A binder for this site on the Burkholderia phage terminase small subunit had to cover a largely helical surface where valine, leucine, alanine and aromatic side chains lay among charged ones. The chemical problem was to shield the nonpolar groups from water without leaving the charges unsatisfied.

Target sequence: MMRAKLATDQRRLKETQSVERKVEIKREILPDYVPYISEVLERDAGGQDDVVTTIMLWRLDAGDMGGAMDIARYAIRHGLAMPVHFDRTLPATVAEGFADAADVPSVLLDEVIVLTAPFDMVDQIRAKLFKSYGLALAALAPEAALAALRRAFELNDKIGVKRDIARLEALLSGKEPATGPDGGGSDA

Starting binder, 64 residues: MIKVLKITVPENGKNVDLKILFRDKDGKFRYFEYTVSKEIADAVIGDKKILFRFAQAIVKEAFQ

Computed backbone of the complex, before any changes:
């Protein structure tokens, strides 16, 4: 039942050229899958399921980061694989999907880093993930952001974080550590 | 008003687990468990003011 619906929805998306229209279609159809996905996650049986893994990605594309993360936790816990036509592992697909998504909260990006850490993937994907995490932290936690961006640069020196690193370094060099005494500033 | 009250750093090997006690907008005491990845842990946990500012930021993001 759900697999037949998936095939129909995938055909509709394949016949659509516009990325923005694909996102609109995904937002339209995703509610139809909620009862099925909720049951799968609640039962926690861990069966291989192309509907589950496909809906995870469609939730990311539609901006439902929390709903995508619910599936990602389940899929990684149970060692699920992506459908056979994918050339990336599921953990690598999760890492890249969250890294490429817009406006992902830093707490979710951190969870993806931790969740995917035991799995092998190309350095370029991890670099994207640490870049997204560092940028999400930049205003709120600049010290952590700088560490994350430096890690992204170590993994891929062409990832495009040099300006962001320099900006954070300048910001932090203008501040005393909280433990420093008055009049003895580290840069005085 | 969300306010971080206490941070506990349990012993662990690679990533650093935090247990953050905070008061939510309704004044209720809550815990937030957060794992700092090993790649950034040294930047966060080595200075108490940095650690509390970091904890405040992530709790606000998660519960705001």
């Amino acid at each position: 039942m759900m697999r037949a619906k998936l095939a129909t929805d995938q055909r509709r998306l394949k016949e659509t050229q516009s990325v923005e229209r694909k996102v609109e279609i995904k937002r339209e159809i995703l509610p139809d899958y909620v009862p099925y996905i909720s049951e799968v996650l609640e039962r926690d049986a861990g069966g291989q399921d192309d509907v589950v893994t496909t809906i995870m990605l469609w939730r990311l594309d539609a901006g439902d980061m929390g709903g995508a993360m619910d599936i990602a936790r389940y899929a990684i816990r149970h060692g699920l694989a992506m459908p056979v036509h994918f050339d990336r592992t599921l953990p690598a697909t999760v890492a890249e999907g969250f890294a490429d998504a817009a406006d992902v909260p830093s707490v979710l990006l951190d969870e993806v880093i931790v969740l995917t850490a035991p799995f092998d993937m190309v350095d370029q994907i991890r670099a994207k993930l640490f870049k997204s995490y560092g940028l999400a932290l930049a205003a709120l936690a600049p010290e952590a952001a700088l560490a994350a961006l430096r890690r992204a640069f170590e993994l891929n020196d062409k990832i495009g974080v040099k300006r962001d690193i320099a900006r954070l370094e300048a910001l932090l060099s203008g501040k005393e550590p909280a433990t420093g005494p008055d009049g003895g500033g580290s840069d005085a | 008003m969300i306010k971080v009250l206490k941070i506990t750093v349990p012993e662990n090997g690679k990533n650093v687990d935090l247990k953050i006690l905070f008061r939510d907008k309704d004044g209720k005491f809550r815990y937030f468990e957060y794992t700092v990845s090993k790649e950034i842990a040294d930047a966060v946990i080595g200075d108490k003011k940095i650690l509390f500012r970091f904890a405040q930021a992530i709790v606000k993001e998660a519960f705001q």

The structures and the effects of each sequence change were inferred by computation, not measured. Each step made replacements in the current lead, the best binder up to that point.

## Step 1: Positions 57 and 61

The variant combining alanine 57 to valine and glutamate 61 to tryptophan showed greatly reduced predicted binding. In the lead's second helix, Ala57 rested against target Leu140, while Glu61 hydrogen-bonded to target Ser106 and the backbone of Ser106 and Val107. Tryptophan lacks the carboxylate that accepted those bonds, but the variant could not be placed reliably, leaving the cause uncertain.

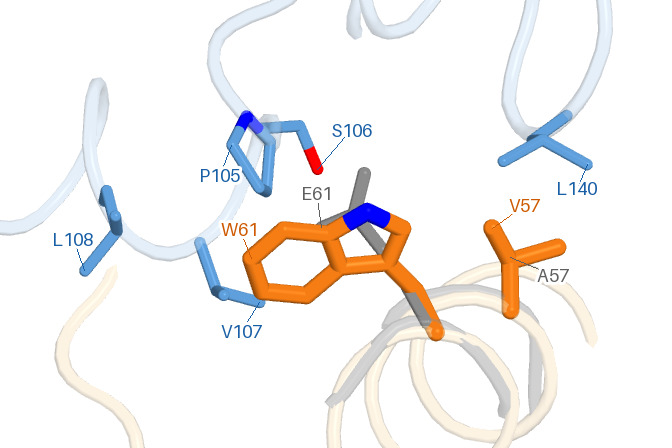
Glutamate 61 to tryptophan and alanine 57 to valine, overlaid on the earlier pose near Ser106, Val107 and Leu140, with old side chains gray, new ones orange and target residues blue. The close-ups each come from a single predicted structure, whose polar contacts are dashed; the description keeps to bonds found in a majority of the models.

## Step 2: Positions 36, 50 and 61

With valine 36 to lysine, isoleucine 50 to histidine and glutamate 61 to isoleucine, the binder was expected to bind far less tightly. No dependable binding arrangement emerged. Val36 had only grazed target Asp110, and Ile50 had lain against target Glu143. Losing the hydrogen bonds of Glu61 was again a plausible contributor.

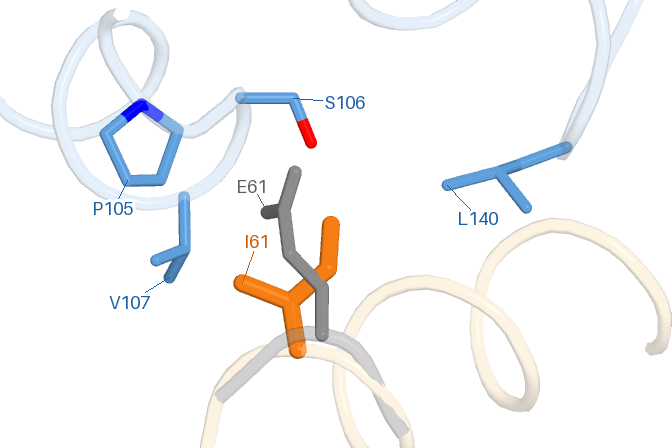
Glutamate 61 to isoleucine, near target Pro105, Ser106 and Val107.

## Step 3: Positions 40, 54 and 57

The predicted affinity conferred by isoleucine 40 to tyrosine, phenylalanine 54 to methionine and alanine 57 to methionine trailed far behind the lead's. Ile40, in the first helix, had nestled among target Tyr133, Ala147 and Ala148, and Phe54 had covered target Ala144. Larger side chains at 40 and 57 may have crowded the interface, although the variant's placement was unresolved.

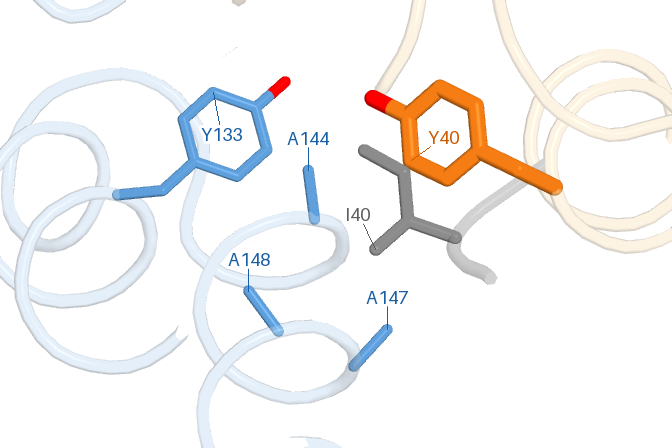
Isoleucine 40 to tyrosine, overlaid on the earlier pose beside target Tyr133, Ala147 and Ala148.

## Step 4: Positions 50 and 54

Bearing isoleucine 50 to arginine and phenylalanine 54 to methionine, the binder was modelled to bind much less strongly. Arg50 formed a salt bridge with target Glu143, while Met54 met target Ala141 instead of Ala144. The new charge pair may have been poor compensation for a rigid aromatic ring.

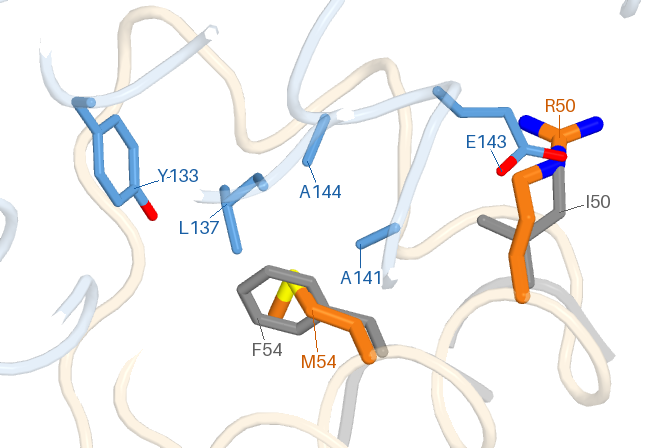
Phenylalanine 54 to methionine and isoleucine 50 to arginine, near target Ala141, Glu143 and Ala144.

## Step 5: Positions 5, 37 and 43

The variant with leucine 5 to phenylalanine, serine 37 to aspartate and alanine 43 to proline showed sharply reduced computed binding. Position 5 stayed off the interface. Asp37 brought negative charge near target Asp110, and Pro43, though touching target Glu143, may have distorted the first helix. Binder Glu39 lost target Phe130 and Arg151.

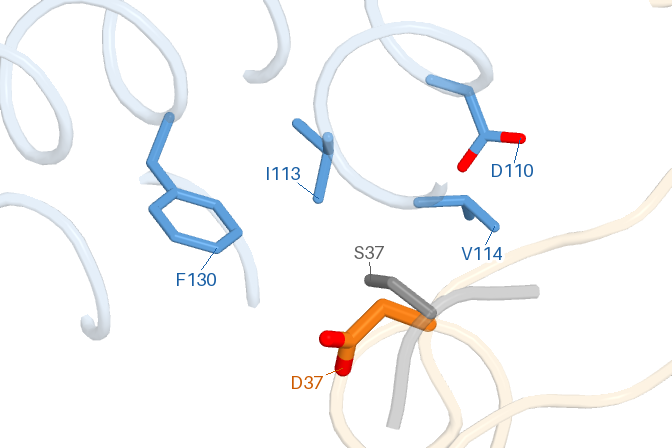
Serine 37 to aspartate, near target Asp110, Ile113 and Val114.

## Step 6: Positions 39 and 62

With glutamate 39 to isoleucine and alanine 62 to leucine, the binder was expected to bind more tightly, and it became the current lead. Ile39 kept contact with target Arg151 but left Phe130, while Leu62 offered target Val107 a larger nonpolar side chain. Binder Asn15 reached target Val114, and binder Tyr34 lost its hydrogen bond to target Tyr133. Better nonpolar burial could explain the gain, though neither replacement was tested alone.

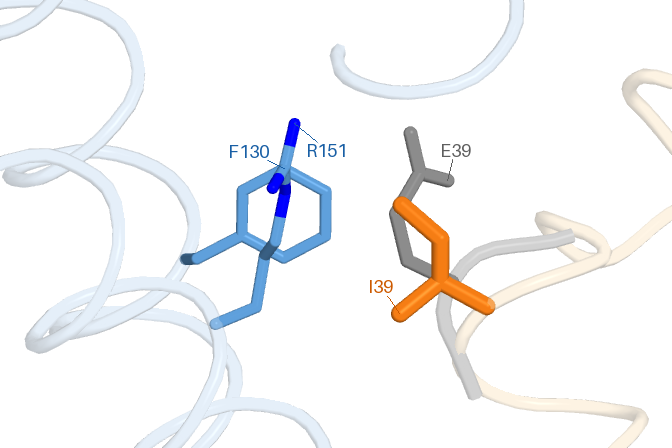
Glutamate 39 to isoleucine, beside target Phe130 and Arg151.

## Step 7: Positions 14, 50 and 56

The predicted affinity conferred by lysine 14 to arginine, isoleucine 50 to alanine and glutamine 56 to tyrosine exceeded the lead's, so all three were carried forward. Arg14, in a loop, settled against target Ala117 and Pro118, which lysine had only brushed. Tyr56 reached target Leu140, Ala50 still touched target Glu143, and binder Phe54 gained target Leu137. The broader coverage apparently outweighed binder Asp47 approaching the like charge of Glu143.

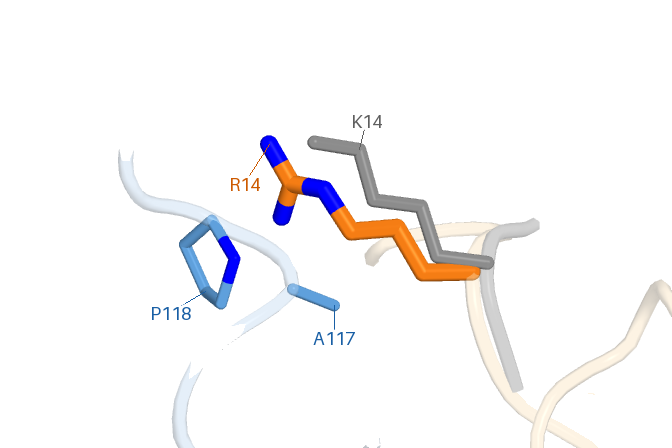
Lysine 14 to arginine, beside target Ala117 and Pro118.

## Step 8: Positions 43, 50 and 60

Bearing alanine 43 to valine, alanine 50 to arginine and lysine 60 to threonine, the binder was modelled to bind less strongly. Val43 gained contact with target Glu143 and Ala147, and Thr60 with target Leu140. Arg50 touched Glu143 without a salt bridge, and binder Val44 lost that residue. The contacts did not clearly explain the decline.

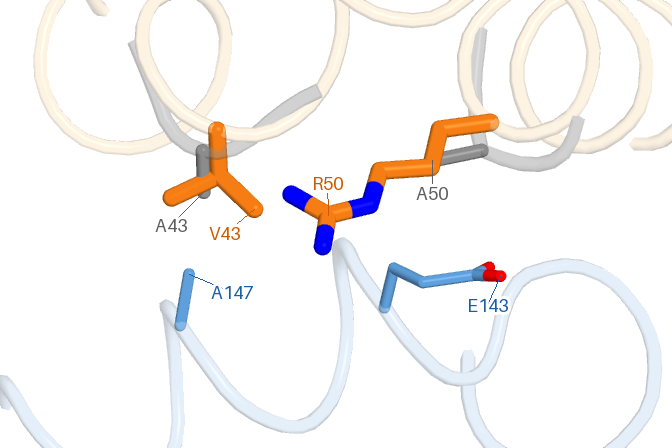
Alanine 43 to valine and alanine 50 to arginine, near target Glu143 and Ala147.

## Step 9: Positions 14 and 40

The variant with arginine 14 to glutamine and isoleucine 40 to leucine showed reduced predicted binding. Leu40 kept isoleucine's partners and added target Phe130, but the shorter Gln14 only skimmed target Ala117 and Pro118. That retreat may have mattered more than new contacts with target Pro181 and Gly183.

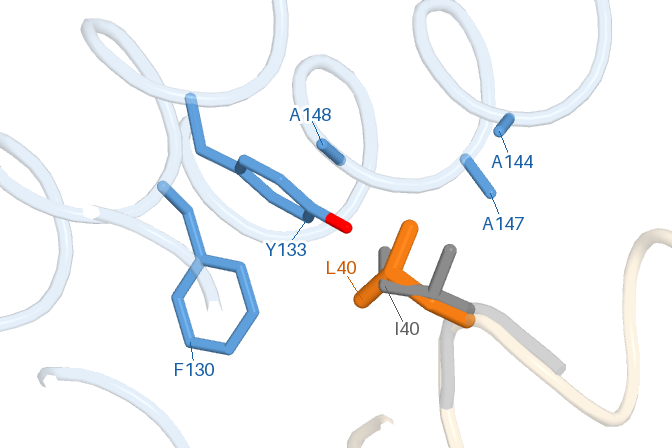
Isoleucine 40 to leucine, among target Phe130, Tyr133, Ala144, Ala147 and Ala148.

## Step 10: Positions 36 and 56

With valine 36 to proline and tyrosine 56 to glutamate, the binder was expected to bind far less tightly. Glu56 abandoned target Leu140, and proline, lacking a backbone NH, may have disturbed the third strand. Binder Ser37 gained hydrogen bonds to target Asp110, but binder Arg14 and Asn15 lost their contacts.

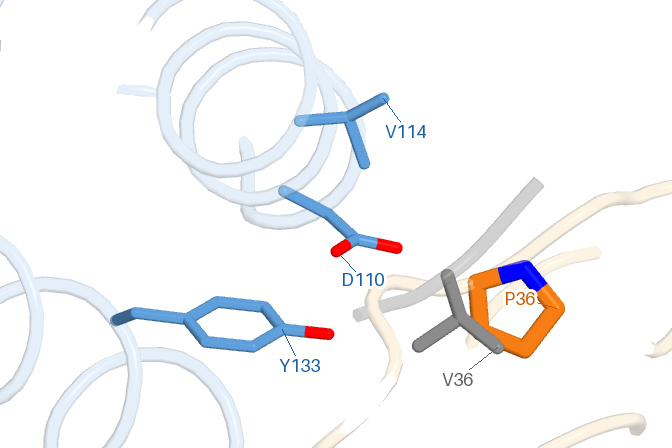
Valine 36 to proline, near target Asp110, Val114 and Tyr133.

## Step 11: Positions 40 and 53

The computed affinity conferred by isoleucine 40 to lysine and arginine 53 to lysine fell far below the lead's, and no trustworthy complex was obtained. Arg53 had formed a salt bridge with target Glu143, which lysine could in principle preserve. Putting a charge into the nonpolar surroundings of Ile40 seemed the likelier cost.

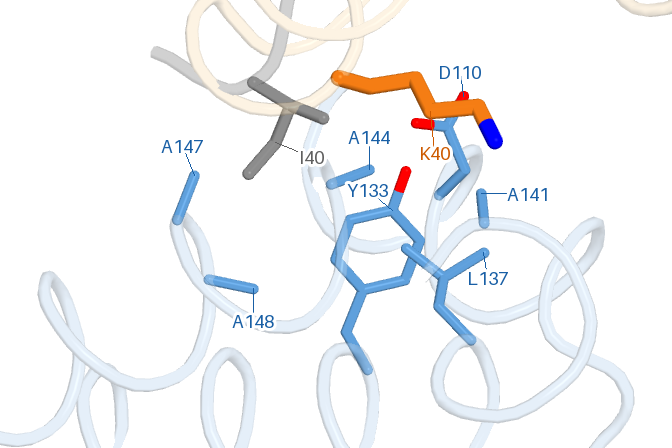
Isoleucine 40 to lysine, near target Tyr133, Ala144, Ala147 and Ala148.

## Step 12: Positions 34, 40 and 50

Bearing tyrosine 34 to phenylalanine, isoleucine 40 to arginine and alanine 50 to threonine, the binder was modelled to bind much less strongly. Its position on the target was uncertain. Phenylalanine lacked the hydroxyl of Tyr34, which had hydrogen-bonded to target Asp110, and arginine again charged a nonpolar site. Either might have been costly.

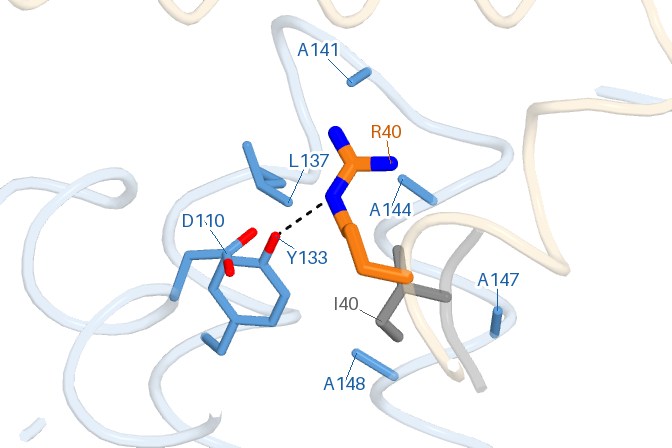
Isoleucine 40 to arginine, near target Tyr133, Ala144, Ala147 and Ala148.

## Step 13: Positions 32, 39 and 62

The variant with phenylalanine 32 to tyrosine, isoleucine 39 to glutamate and leucine 62 to isoleucine showed reduced predicted binding. Position 32 remained away from the target, and Ile62 still touched target Val107. Glu39 formed a salt bridge with target Arg151, but such pairs must shed water to form and need not outperform nonpolar contact.

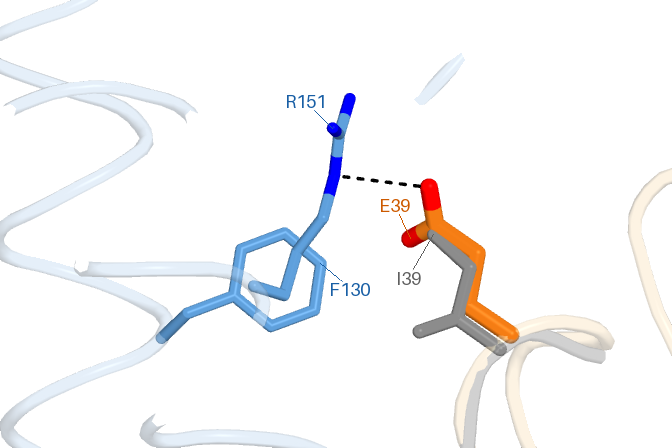
Isoleucine 39 to glutamate, beside target Phe130 and Arg151.

## Step 14: Positions 34 and 50

With tyrosine 34 to leucine and alanine 50 to tyrosine, the binder was expected to bind less tightly. Tyr50 maintained contact with target Glu143. Leu34, in the third strand, scarcely reached target Val107 and Asp110 and made no hydrogen bond, suggesting that tyrosine's length and hydroxyl had been useful.

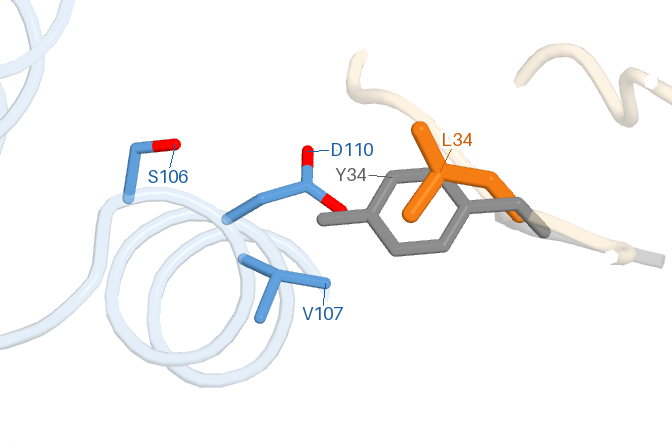
Tyrosine 34 to leucine, near target Val107 and Asp110.

## Step 15: Positions 15, 44 and 61

The predicted affinity conferred by asparagine 15 to isoleucine, valine 44 to histidine and glutamate 61 to serine trailed the lead's by a wide margin. Ser61 kept hydrogen bonds to target Ser106 and Val107 but lost the one to the Ser106 backbone. Ile15 left target Val114, His44 left target Glu143, and binder Arg14 disengaged. The losses were too widespread to assign to one replacement.

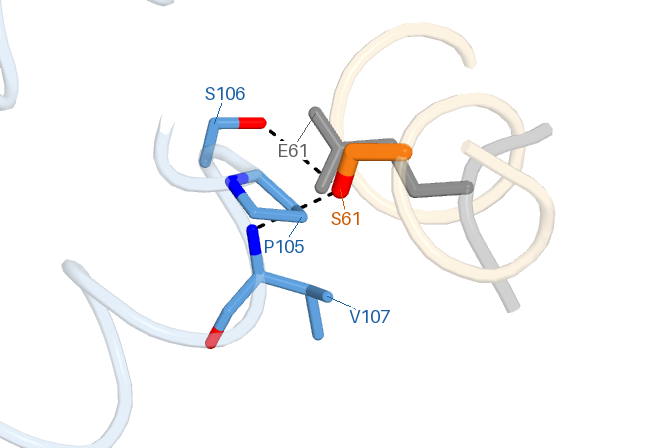
Glutamate 61 to serine, beside target Pro105, Ser106 and Val107.

## Step 16: Positions 26, 36 and 64

Bearing aspartate 26 to asparagine, valine 36 to threonine and glutamine 64 to glycine, the binder was modelled to bind with about the same strength, and the lead was retained. Positions 26 and 64 lay off the interface. Thr36 and the binder's Ser37 backbone gained hydrogen bonds to target Asp110, perhaps offset by lost contacts with target Val114, Leu137 and Ser106.

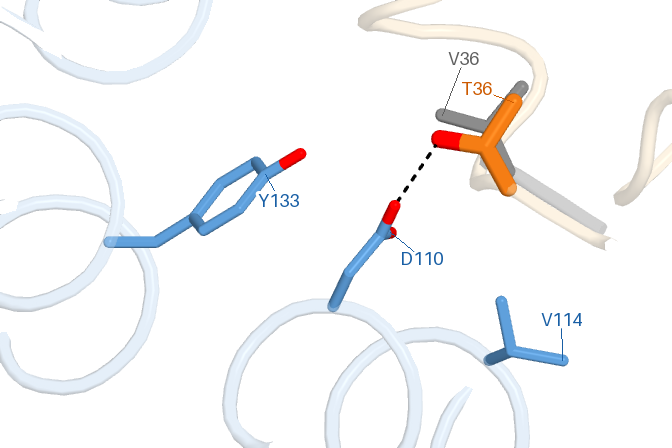
Valine 36 to threonine, near target Asp110, Val114 and Tyr133.

## Step 17: Positions 34 and 50

The variant with tyrosine 34 to glutamate and alanine 50 to valine showed greatly reduced predicted binding. Val50 still touched target Glu143, but Glu34 presented a like charge to target Asp110 where tyrosine had hydrogen-bonded. Repulsion probably contributed, and binder Arg14 and Ile40 also lost contacts.

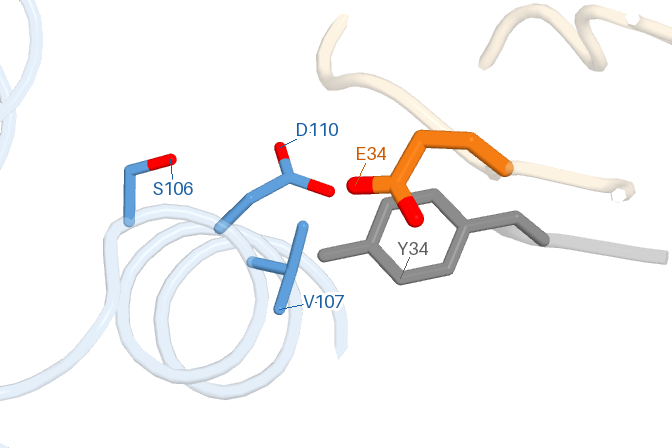
Tyrosine 34 to glutamate, near target Val107 and Asp110.

## What the target asked of a binder

The best design came from step 7, with a confidently modelled interface and predicted binding far above the start. It carried lysine 14 to arginine, glutamate 39 to isoleucine, isoleucine 50 to alanine, glutamine 56 to tyrosine and alanine 62 to leucine.

Final binder: MIKVLKITVPENGRNVDLKILFRDKDGKFRYFEYTVSKIIADAVIGDKKALFRFAYAIVKELFQ

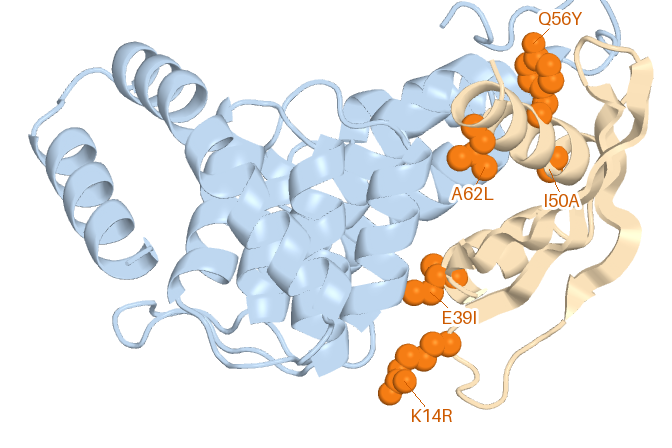
The final complex, with the target pale blue, the binder pale orange and side chains differing from the start as orange spheres.

Because replacements always came in groups, individual preferences remained inferences. The predictions favored a nonpolar center: binder Ile40 against target Tyr133, Ala144, Ala147 and Ala148, flanked by Val44 and Phe54, with Tyr56 and a small Ala57 over target Leu140. Around it they favored Ile39 against target Arg151, Leu62 against target Val107, a compact Ala50 beside target Glu143, and a long Arg14 reaching target Ala117 and Pro118.

They also favored keeping the binder's polar anchors: Tyr34 to target Asp110, Glu61 to target Ser106 and Val107, and Arg53 to target Glu143. They disfavored variants with charge or a bulky ring at binder position 40, acidic side chains facing target Asp110, or proline in the contacting strand or helix. A new salt bridge or hydrogen bond was no guarantee of better predicted binding.